Interviewer: The target is a signal transduction protein from Chloroflexota, possibly just one domain of it: MQTLTVADVMNSRVISISDEATLGEAIDQLRQNKISALVVVDHSGHMVGLISQTDLLRALQQSKDSPSMLASAVSQYMTRDVVSVAPHKTLDYAMRTLNDHHIHRLVVVETHDGGRFVTDRMMPVGILSQTDIVRALIGKLGTAQEIEATTSA

The starting design is a 68-residue minibinder: MSPSTAFTQFVYFETNYRRLLRLLRRLIRRGADPEIIADKREEIRDMYRNVRKAYRQYLIALGLIPDQ

Backbone model:
Amino acid sequence: MQTLTVADVMNSRVISISDEATLGEAIDQLRQNKISALVVVDHSGHMVGLISQTDLLRALQQSKDSPSMLASAVSQYMTRDVVSVAPHKTLDYAMRTLNDHHIHRLVVVETHDGGRFVTDRMMPVGILSQTDIVRALIGKLGTAQEIEATTSA
Amino acid sequence: MSPSTAFTQFVYFETNYRRLLRLLRRLIRRGADPEIIADKREEIRDMYRNVRKAYRQYLIALGLIPDQ
């Protein structure tokens, strides 16, 4: 079956951090959990950004005052325009989204159509990377051998 | 090449591979000429090799395997 969804492939273990947390705390969370990115949330649990290991390393390399930078809020260094996807979307949709935005990962979010307010509630439920997609698709390639055998009848 | 470029090439070939498989199944269901079916199978085998090559290039771009 070729119809994989984002939910089928994503890493469902989302580790988040408060937008008021420090860079030092973000680095500790990335190392402790052996992950490459943290979803940044506000006090209500809404996603407000993403901070990656690459972003943190880049910021530390550019700073001449590293101890002071580690005390800075993650909100000062996070990516605010986070491209996201719903868990029911197909991998094909996710691949197009990654390519169109030139990014390496998507935050998987659930949204609720419960209110008539301007702001939707985007709750992070997973992370989907290019490598997750490649691994899933290459793993399915073995089924093509069965198609050749079947179609010779 | 960059990981992003390698990813794009992988997606391109993998998508075309799936398209060709669907076409082959349709041709067989409709009783197409055996020579047309054989030509399509060869096209699919070529595309399969392209997908495998693109996968290798992706792993090289990530530094997970050597270029040689």
């Amino acid at each position: 079956m070729q119809t994989l969804t984002v939910a089928d492939v994503m890493n469902s273990r989302v580790i988040s951090i408060s937008d008021e947390a420090t860079l030092g705390e973000a680095i500790d969370q990335l190392r402790q959990n052996k992950i490459s990115a943290l979803v940044v949330v506000d006090h209500s649990g809404h996603m407000v950004g993403l901070i990656s290991q690459t972003d943190l390393l880049r910021a530390l390399q550019q700073s001449k005052d590293s101890p002071s930078m580690l005390a800075s809020a993650v909100s000062q260094y996070m990516t605010r325009d986070v491209v996201s996807v719903a868990p029911h979307k197909t991998l094909d949709y996710a691949m197009r989204t990654l390519n169109d935005h030139h990014i390496h990962r998507l935050v998987v979010v659930e949204t609720h159509d419960g209110g008539r307010f301007v702001t939707d509630r985007m709750m992070p439920v997973g992370i989907l990377s290019q490598t997750d997609i490649v691994r899933a698709l290459i793993g399915k390639l073995g089924t093509a051998q069965e198609i050749e055998a079947t179609t010779s009848a | 090449m960059s990981p992003s470029t390698a990813f794009t090439q992988f997606v391109y070939f993998e998508t075309n591979y799936r398209r060709l498989l669907r076409l082959l199944r349709r041709l067989i269901r409709r009783g197409a000429d055996p020579e047309i079916i054989a030509d399509k199978r060869e096209e699919i085998r070529d595309m399969y090799r392209n997908v495998r090559k693109a996968y290798r290039q992706y792993l090289i771009a990530l530094g997970l395997i050597p270029d040689q």

Where do they meet?

Designer: The binder lays two helices against the target. On the first, Phe7, Phe10 and Val11 cover a largely hydrophobic patch around target Met95, Leu98, Val134 and Leu137. On the second, Tyr48, Val51 and Arg52 gather around target Leu141, while Tyr55 and Tyr58 reach target Val134. Every structure and binding change here is a computed prediction, not an observation.

Interviewer: The first mutant changes the binder's Glu14 to Arg and Leu62 to Glu. How does it fare?

Designer: Predicted binding is improved, and this becomes the incumbent, the design that later mutants build on and are compared with. Glu14 only rests against target Leu137, whereas Arg14 also forms a salt bridge with target Asp92. Position 62 grazes the target either way. Placing a positive charge beside an acid plausibly helps, though neither substitution is tested alone.

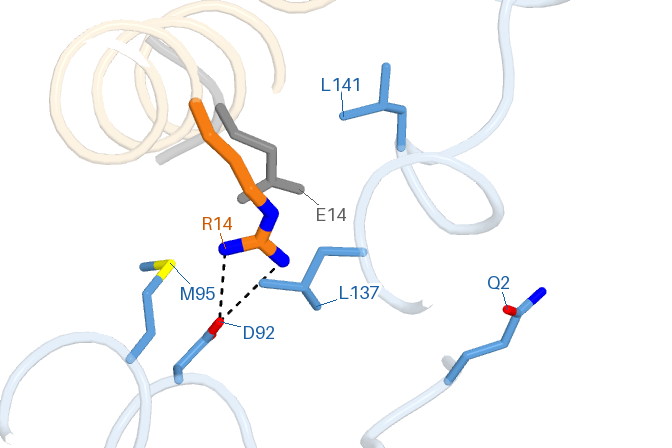
Glu14 to Arg near target Asp92 and Leu137, with the old side chain gray, the new one orange and target residues blue. Throughout, dashed lines are the polar contacts of just the one model drawn; the text goes by what most predictions agree on, which may be fewer bonds.

Interviewer: What about Leu21 to Trp, Arg41 to Met and Val51 to Leu?

Designer: Predicted binding is greatly reduced, and no reliable complex emerges. Met cannot replace Arg41's hydrogen bond to the target's Glu146 backbone, and the larger Trp and Leu might crowd the interface.

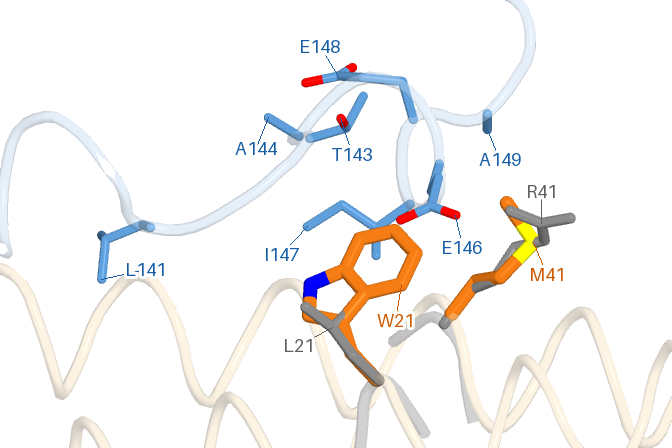
Arg41 to Met and Leu21 to Trp, overlaid on the incumbent's pose near target Glu146 and Ile147.

Interviewer: Arg14 to Leu with Arg45 to Pro?

Designer: That pair reduces predicted binding. Leu14 lies against target Met95 and Leu137 but gives up the Asp92 salt bridge, which binder Arg18 takes over. Pro45 loses Arg45's hydrogen bond to the target's Ile147 backbone and may strain the second helix.

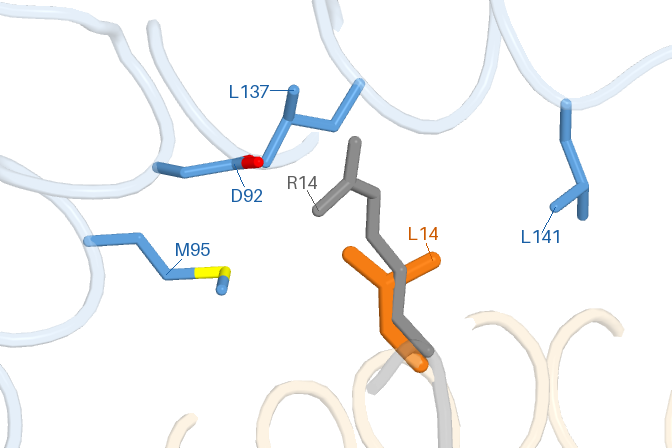
Arg14 to Leu among target Asp92, Met95 and Leu137.

Interviewer: Suppose Arg14 to Val comes with Arg41 to Phe.

Designer: Predicted binding is sharply reduced. The short Val14 hardly reaches target Leu137 and cannot pair with Asp92. Phe41 trades a hydrogen bond for packing against target Ala144 and Glu148, which apparently does not compensate.

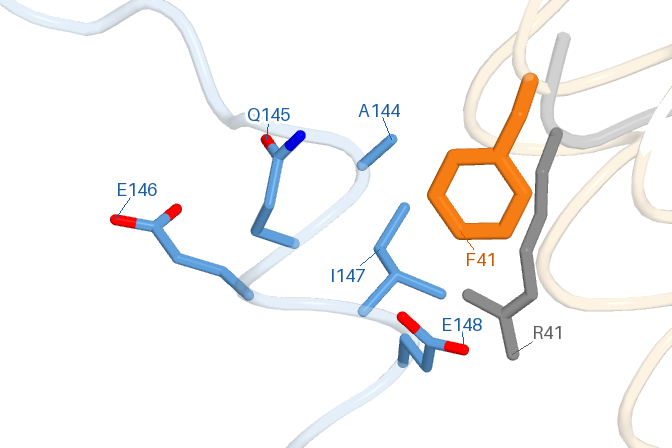
Arg41 to Phe beside target Ala144, Glu146 and Glu148.

Interviewer: And Pro3 to Gln, Phe10 to Leu and Arg41 to Phe?

Designer: The reduction in predicted binding is large. The binder adopts another pose, with Phe41 against target Ile27, Leu56 and Met69, and neither Gln3 nor Leu10 in lasting contact. Losing Phe10's broad ring from target Met95, Val134 and Leu137 may loosen the original fit.

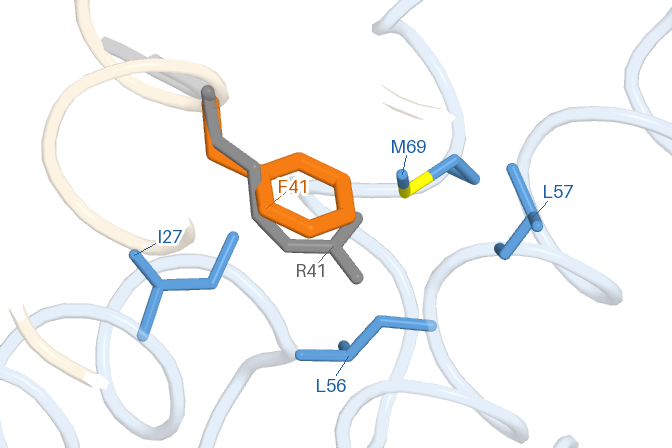
Arg41 to Phe near target Ile27, Leu56 and Met69, with the old binder overlaid on the new pose.

Interviewer: How do Thr8 to Phe, Tyr17 to Phe and Leu27 to Phe do?

Designer: They leave predicted binding much reduced. Removing the hydroxyls at 8 and 17 removes hydrogen bonds to target Asn99 and the Leu141 backbone, while position 27 stays out of contact. Binder Arg41 and Arg45 also lose their bonds to the target's backbone, so the cost may be widely spread.

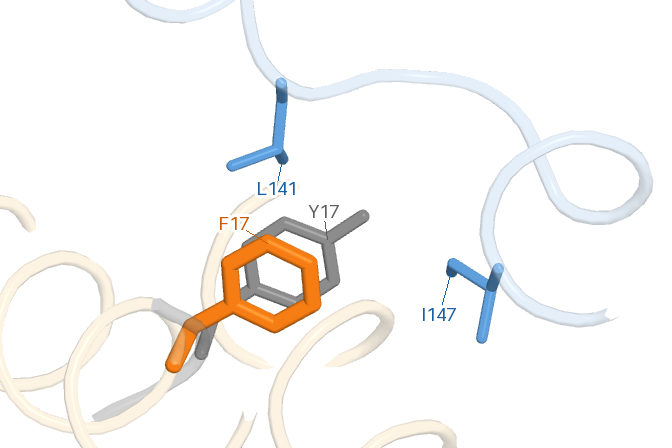
Tyr17 to Phe beside target Leu141 and Ile147.

Interviewer: Take Phe7 to Trp, Glu62 to Thr and Leu64 to Met.

Designer: Predicted binding is severely reduced, and the binder's placement becomes uncertain. Positions 62 and 64 are peripheral, but Phe7 nestles among target Met95, Leu98, Asn99, Gln130 and Val134. Trp may be too large for that space.

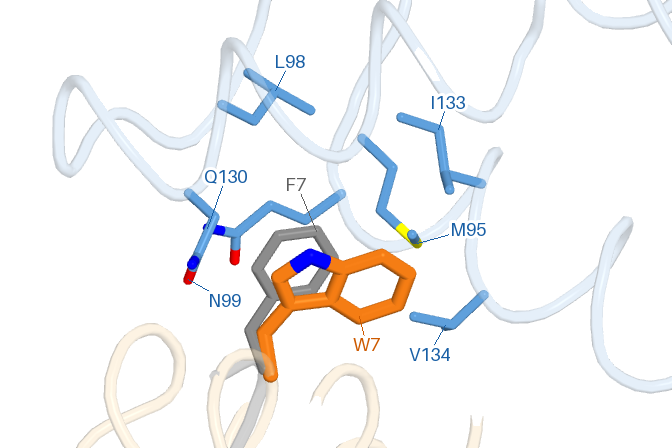
Phe7 to Trp, overlaid on the incumbent's pose among target Met95, Leu98 and Val134.

Interviewer: What happens with Arg14 to Pro, Val51 to Ile and Leu59 to Phe?

Designer: Predicted binding is greatly reduced, with no trustworthy pose. Proline is a likely contributor, since it cannot pair with target Asp92 and interrupts a helix's backbone hydrogen bonding. The other substitutions add bulk near target Leu141 and Arg135.

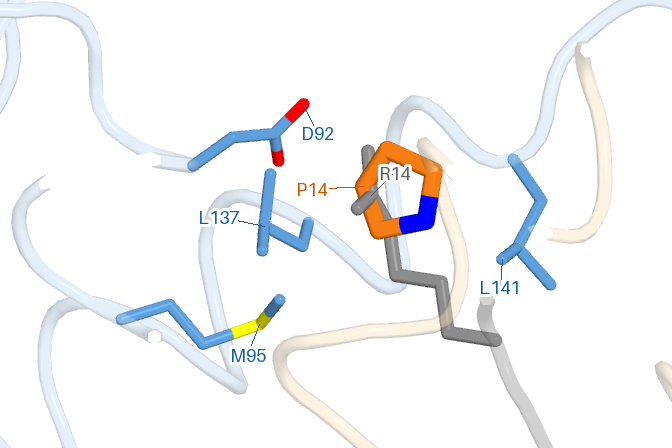
Arg14 to Pro, overlaid on the incumbent's pose near target Asp92 and Leu137.

Interviewer: Phe7 to Trp, this time with Arg18 to Gln and Leu24 to Phe?

Designer: Again predicted binding is heavily reduced, and no clear pose forms. Arg18 and Leu24 only brush the target in the incumbent. Seeing Trp7 with different partners strengthens the suspicion of crowding, without proving it.

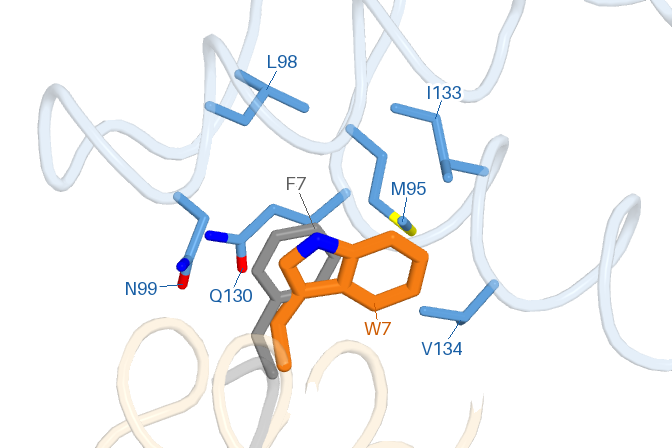
Phe7 to Trp, overlaid on the incumbent's pose near target Leu98, Asn99 and Gln130.

Interviewer: What of Phe7 to Tyr, Arg14 to Phe and Tyr17 to Phe?

Designer: Predicted binding is reduced. Tyr7 keeps much of Phe7's packing and hydrogen-bonds to the target's Met95 backbone, so a single ring seems to fit. However, Phe14 swaps the Asp92 salt bridge for hydrophobic contact, and Phe17 drops the bond to the target's Leu141 backbone. Binder Arg18 picks up Asp92 but comes close to the like charge of target Arg96.

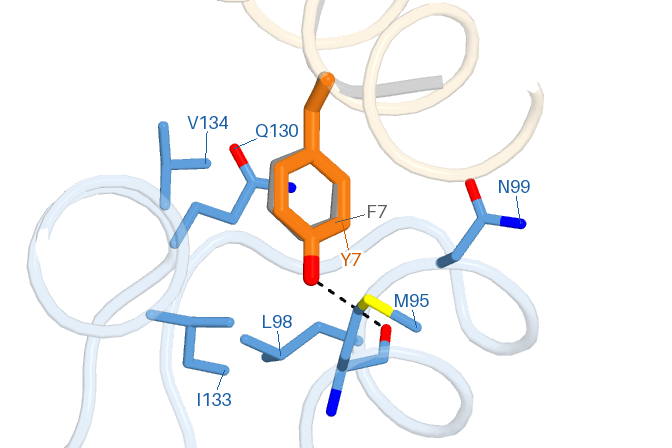
Phe7 to Tyr among target Met95, Leu98 and Val134.

Interviewer: Consider Leu21 to Ala, Arg25 to Met and Glu62 to Arg.

Designer: These greatly reduce predicted binding and leave the pose unresolved. Met cannot maintain Arg25's salt bridge with target Glu146, Ala offers less surface toward target Ile147, and position 62 reverses charge. Their separate costs are unknown.

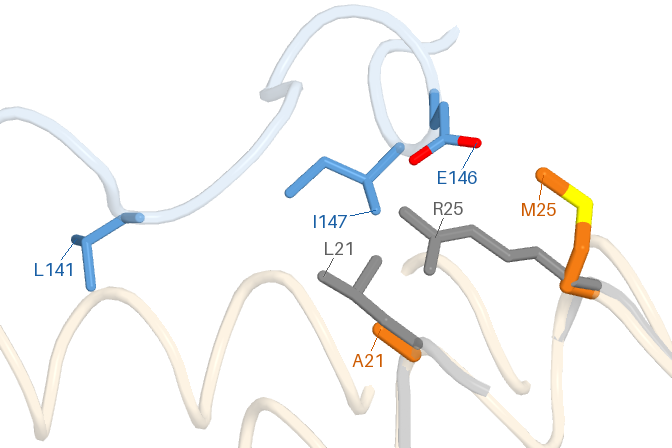
Leu21 to Ala and Arg25 to Met, overlaid on the incumbent's pose near target Glu146 and Ile147.

Interviewer: And Ser4 to Lys with Arg41 to Glu?

Designer: Predicted binding is steeply reduced, without a dependable pose. Ser4 only skims target His104, while Arg41 bonds to the target's Glu146 backbone. An acid at 41 could be repelled by target Glu146 and Glu148.

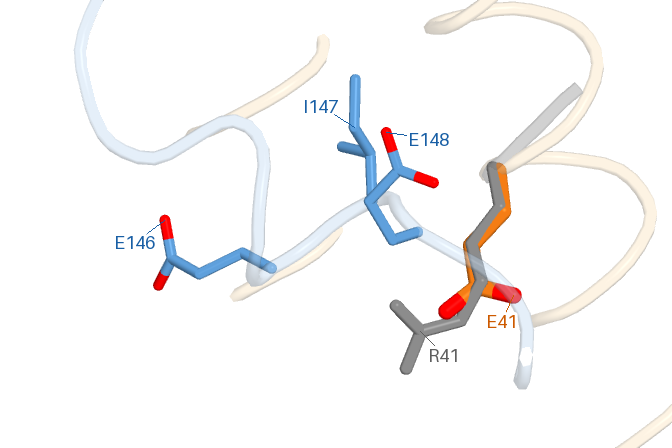
Arg41 to Glu, overlaid on the incumbent's pose near target Glu146 and Glu148.

Interviewer: How about Arg25 to Lys, Arg45 to Ala and Tyr48 to Arg?

Designer: Predicted binding is improved, making this mutant the new incumbent. Arg48 keeps Tyr48's contact with target Leu141 and adds a hydrogen bond to the Gly142 backbone. Lys25 exchanges the salt bridge with target Glu146 for packing on Ile147 and Thr151, and Ala45 lets go of the target. Binder Leu21 and Leu24 now settle against target Ile147 and Ala144. The target's tail may fit the first helix better, but no single substitution can take the credit.

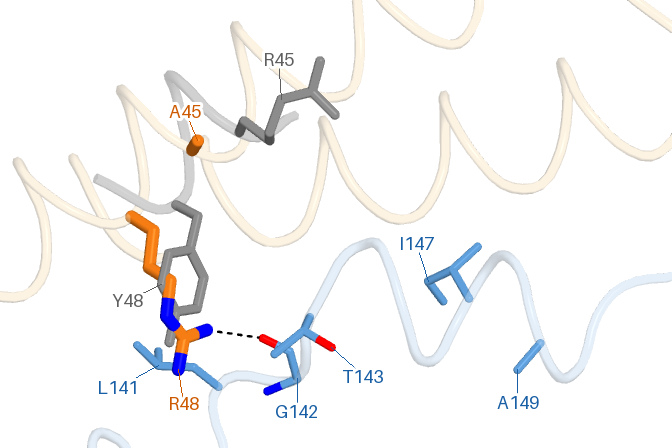
Tyr48 to Arg and Arg45 to Ala near target Leu141, Gly142 and Ile147.

Interviewer: From there, Gln9 to Asp, Ile28 to Val and Arg48 to Tyr?

Designer: Predicted binding is greatly reduced. Tyr48 stays on target Leu141 but loses the Gly142 bond. The smaller Val28 no longer reaches target Glu148, and binder Lys25 loses its packing on the tail. Asp9 makes no stable contact, though Asp tends to weaken helices.

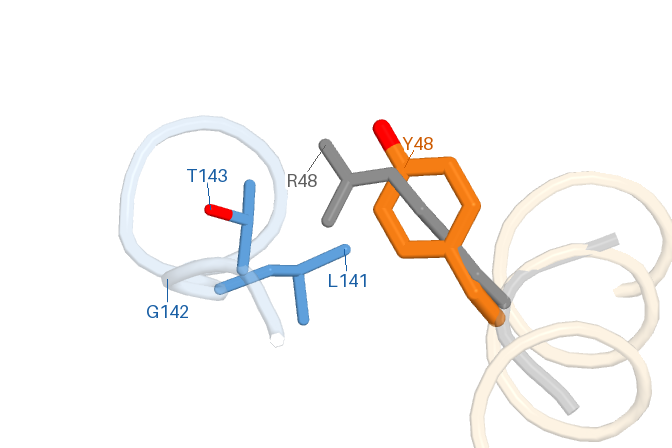
Arg48 to Tyr beside target Leu141 and Gly142.

Interviewer: What if Arg48 to Tyr comes with Thr8 to Glu and Tyr12 to Trp?

Designer: Predicted binding is essentially unchanged, so the incumbent stays. Position 12 remains out of contact, Glu8 loses Thr8's hydrogen bond to target Asn99, and Tyr48 again loses the one to target Gly142. Neither bond appears essential, which points toward Asp9 or Val28 as the previous mutant's problem.

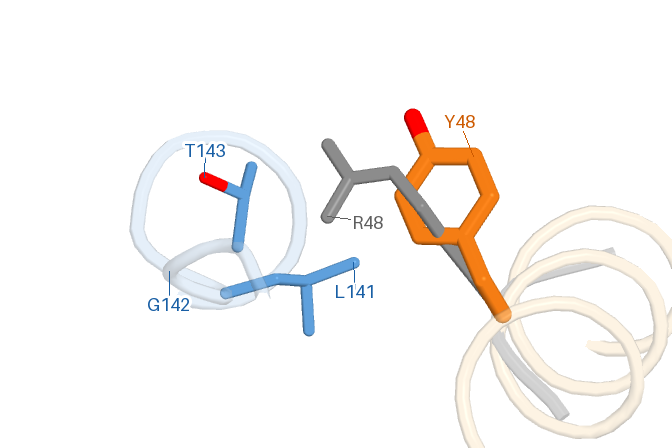
Arg48 to Tyr near target Leu141, Gly142 and Thr143.

Interviewer: Arg14 to Lys, Lys25 to Leu and Arg48 to Val?

Designer: Here predicted binding is reduced. Lys14 keeps the salt bridge to target Asp92 and adds one to Glu146, while Val48 retains target Leu141 without the Gly142 bond. Leu25 loses target Ile147, and binder Leu24 loses its packing on Ala144 and Ile147. A looser hold on the tail may outweigh the added charge pairing.

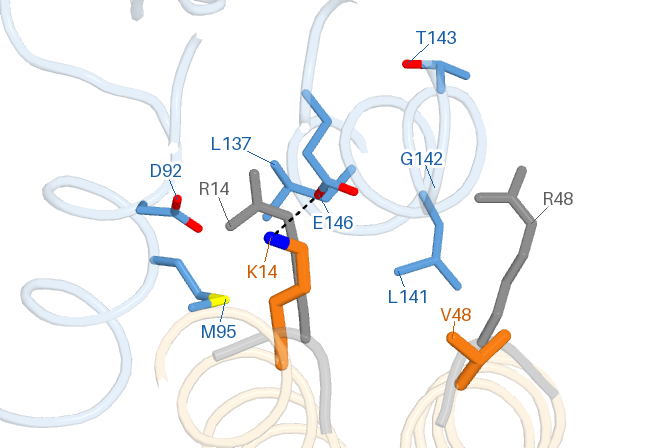
Arg14 to Lys and Arg48 to Val near target Asp92, Leu141 and Glu146.

Interviewer: What comes of Phe7 to Glu with Tyr55 to Arg?

Designer: Predicted binding is drastically reduced, and no convincing complex forms. Both rings cover target Val134, and Tyr55 also meets target Arg135 and Ile138. Charges are probably costly to bury there, and Arg55 could repel Arg135.

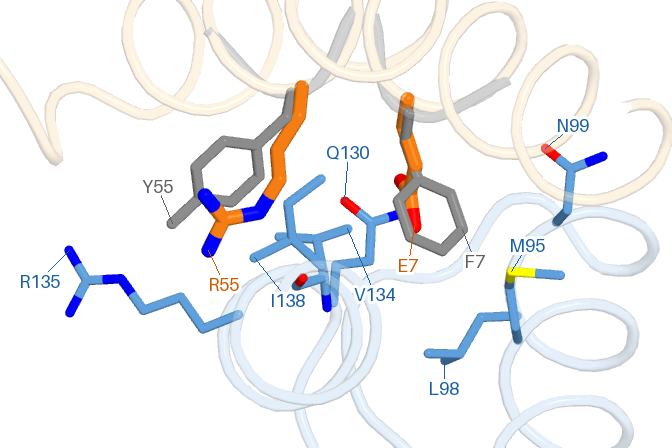
Phe7 to Glu and Tyr55 to Arg, overlaid on the incumbent's pose around target Val134 and Arg135.

Interviewer: And Thr8 to Val with Tyr17 to Leu?

Designer: There is a large reduction in predicted binding, with the pose left in doubt. Tyr17 lies across target Leu141 and Gly142 and hydrogen-bonds to the latter's backbone, and Leu has neither its ring nor its hydroxyl. Since Thr8's bond seems dispensable, position 17 is the likelier cause.

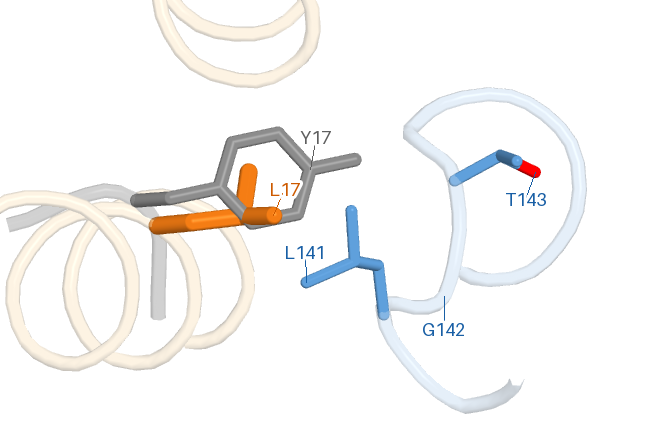
Tyr17 to Leu, overlaid on the incumbent's pose near target Leu141 and Gly142.

Interviewer: How do Phe7 to Pro and Arg48 to Asn fare?

Designer: Predicted binding is greatly reduced, and the binder finds no settled position. Proline removes the ring that sits against target Met95, Leu98 and Val134, and may distort the helix. Asn48 offers less reach toward target Leu141.

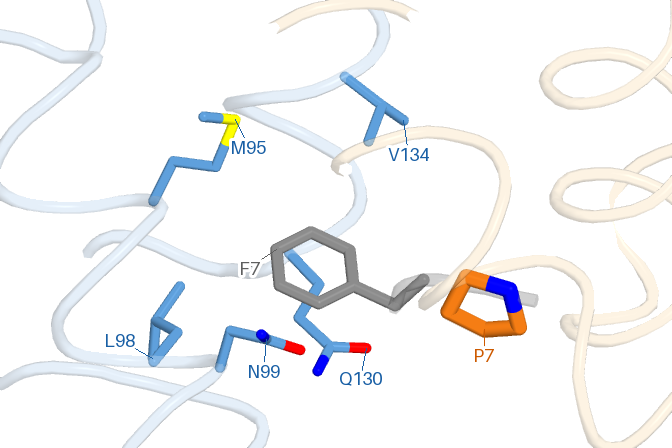
Phe7 to Pro, overlaid on the incumbent's pose among target Met95, Leu98 and Val134.

Interviewer: Which design is best overall?

Designer: The one carrying Glu14 to Arg, Arg25 to Lys, Arg45 to Ala, Tyr48 to Arg and Leu62 to Glu. Its predicted binding is greatly improved over the start, and its interface is modelled with confidence. Its sequence is: MSPSTAFTQFVYFRTNYRRLLRLLKRLIRRGADPEIIADKREEIADMRRNVRKAYRQYLIAEGLIPDQ

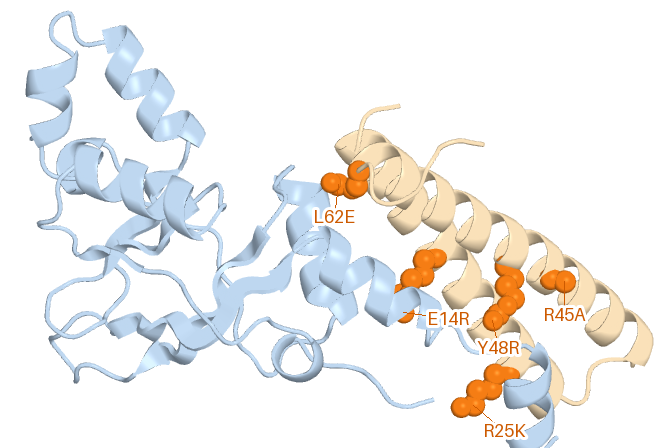
The whole final complex, with the target pale blue, the binder pale orange and side chains differing from the start as orange spheres.

Interviewer: So what does this target want from a binder?

Designer: Mostly from combined substitutions, the predictions favor aromatic rings at binder positions 7, 10, 55 and 58 around target Val134, with Phe at 7 and Tyr58 hydrogen-bonding to target Thr131. They favor Arg14 paired with target Asp92, and Tyr17 packing and hydrogen-bonding at the target's Leu141 and Gly142 loop, supported by Val51 and by Arg or Tyr at 48. Along the target's tail they favor packing from Leu21, Leu24, Lys25 and Ile28, with Arg41 paired to target Glu148. Positions 8 and 12 look more forgiving.

The predictions argue against proline in the helices, Trp at 7, charges on the hydrophobic patch, an acid at 41, and replacing Arg14, Tyr17 or Arg41 with purely hydrophobic side chains.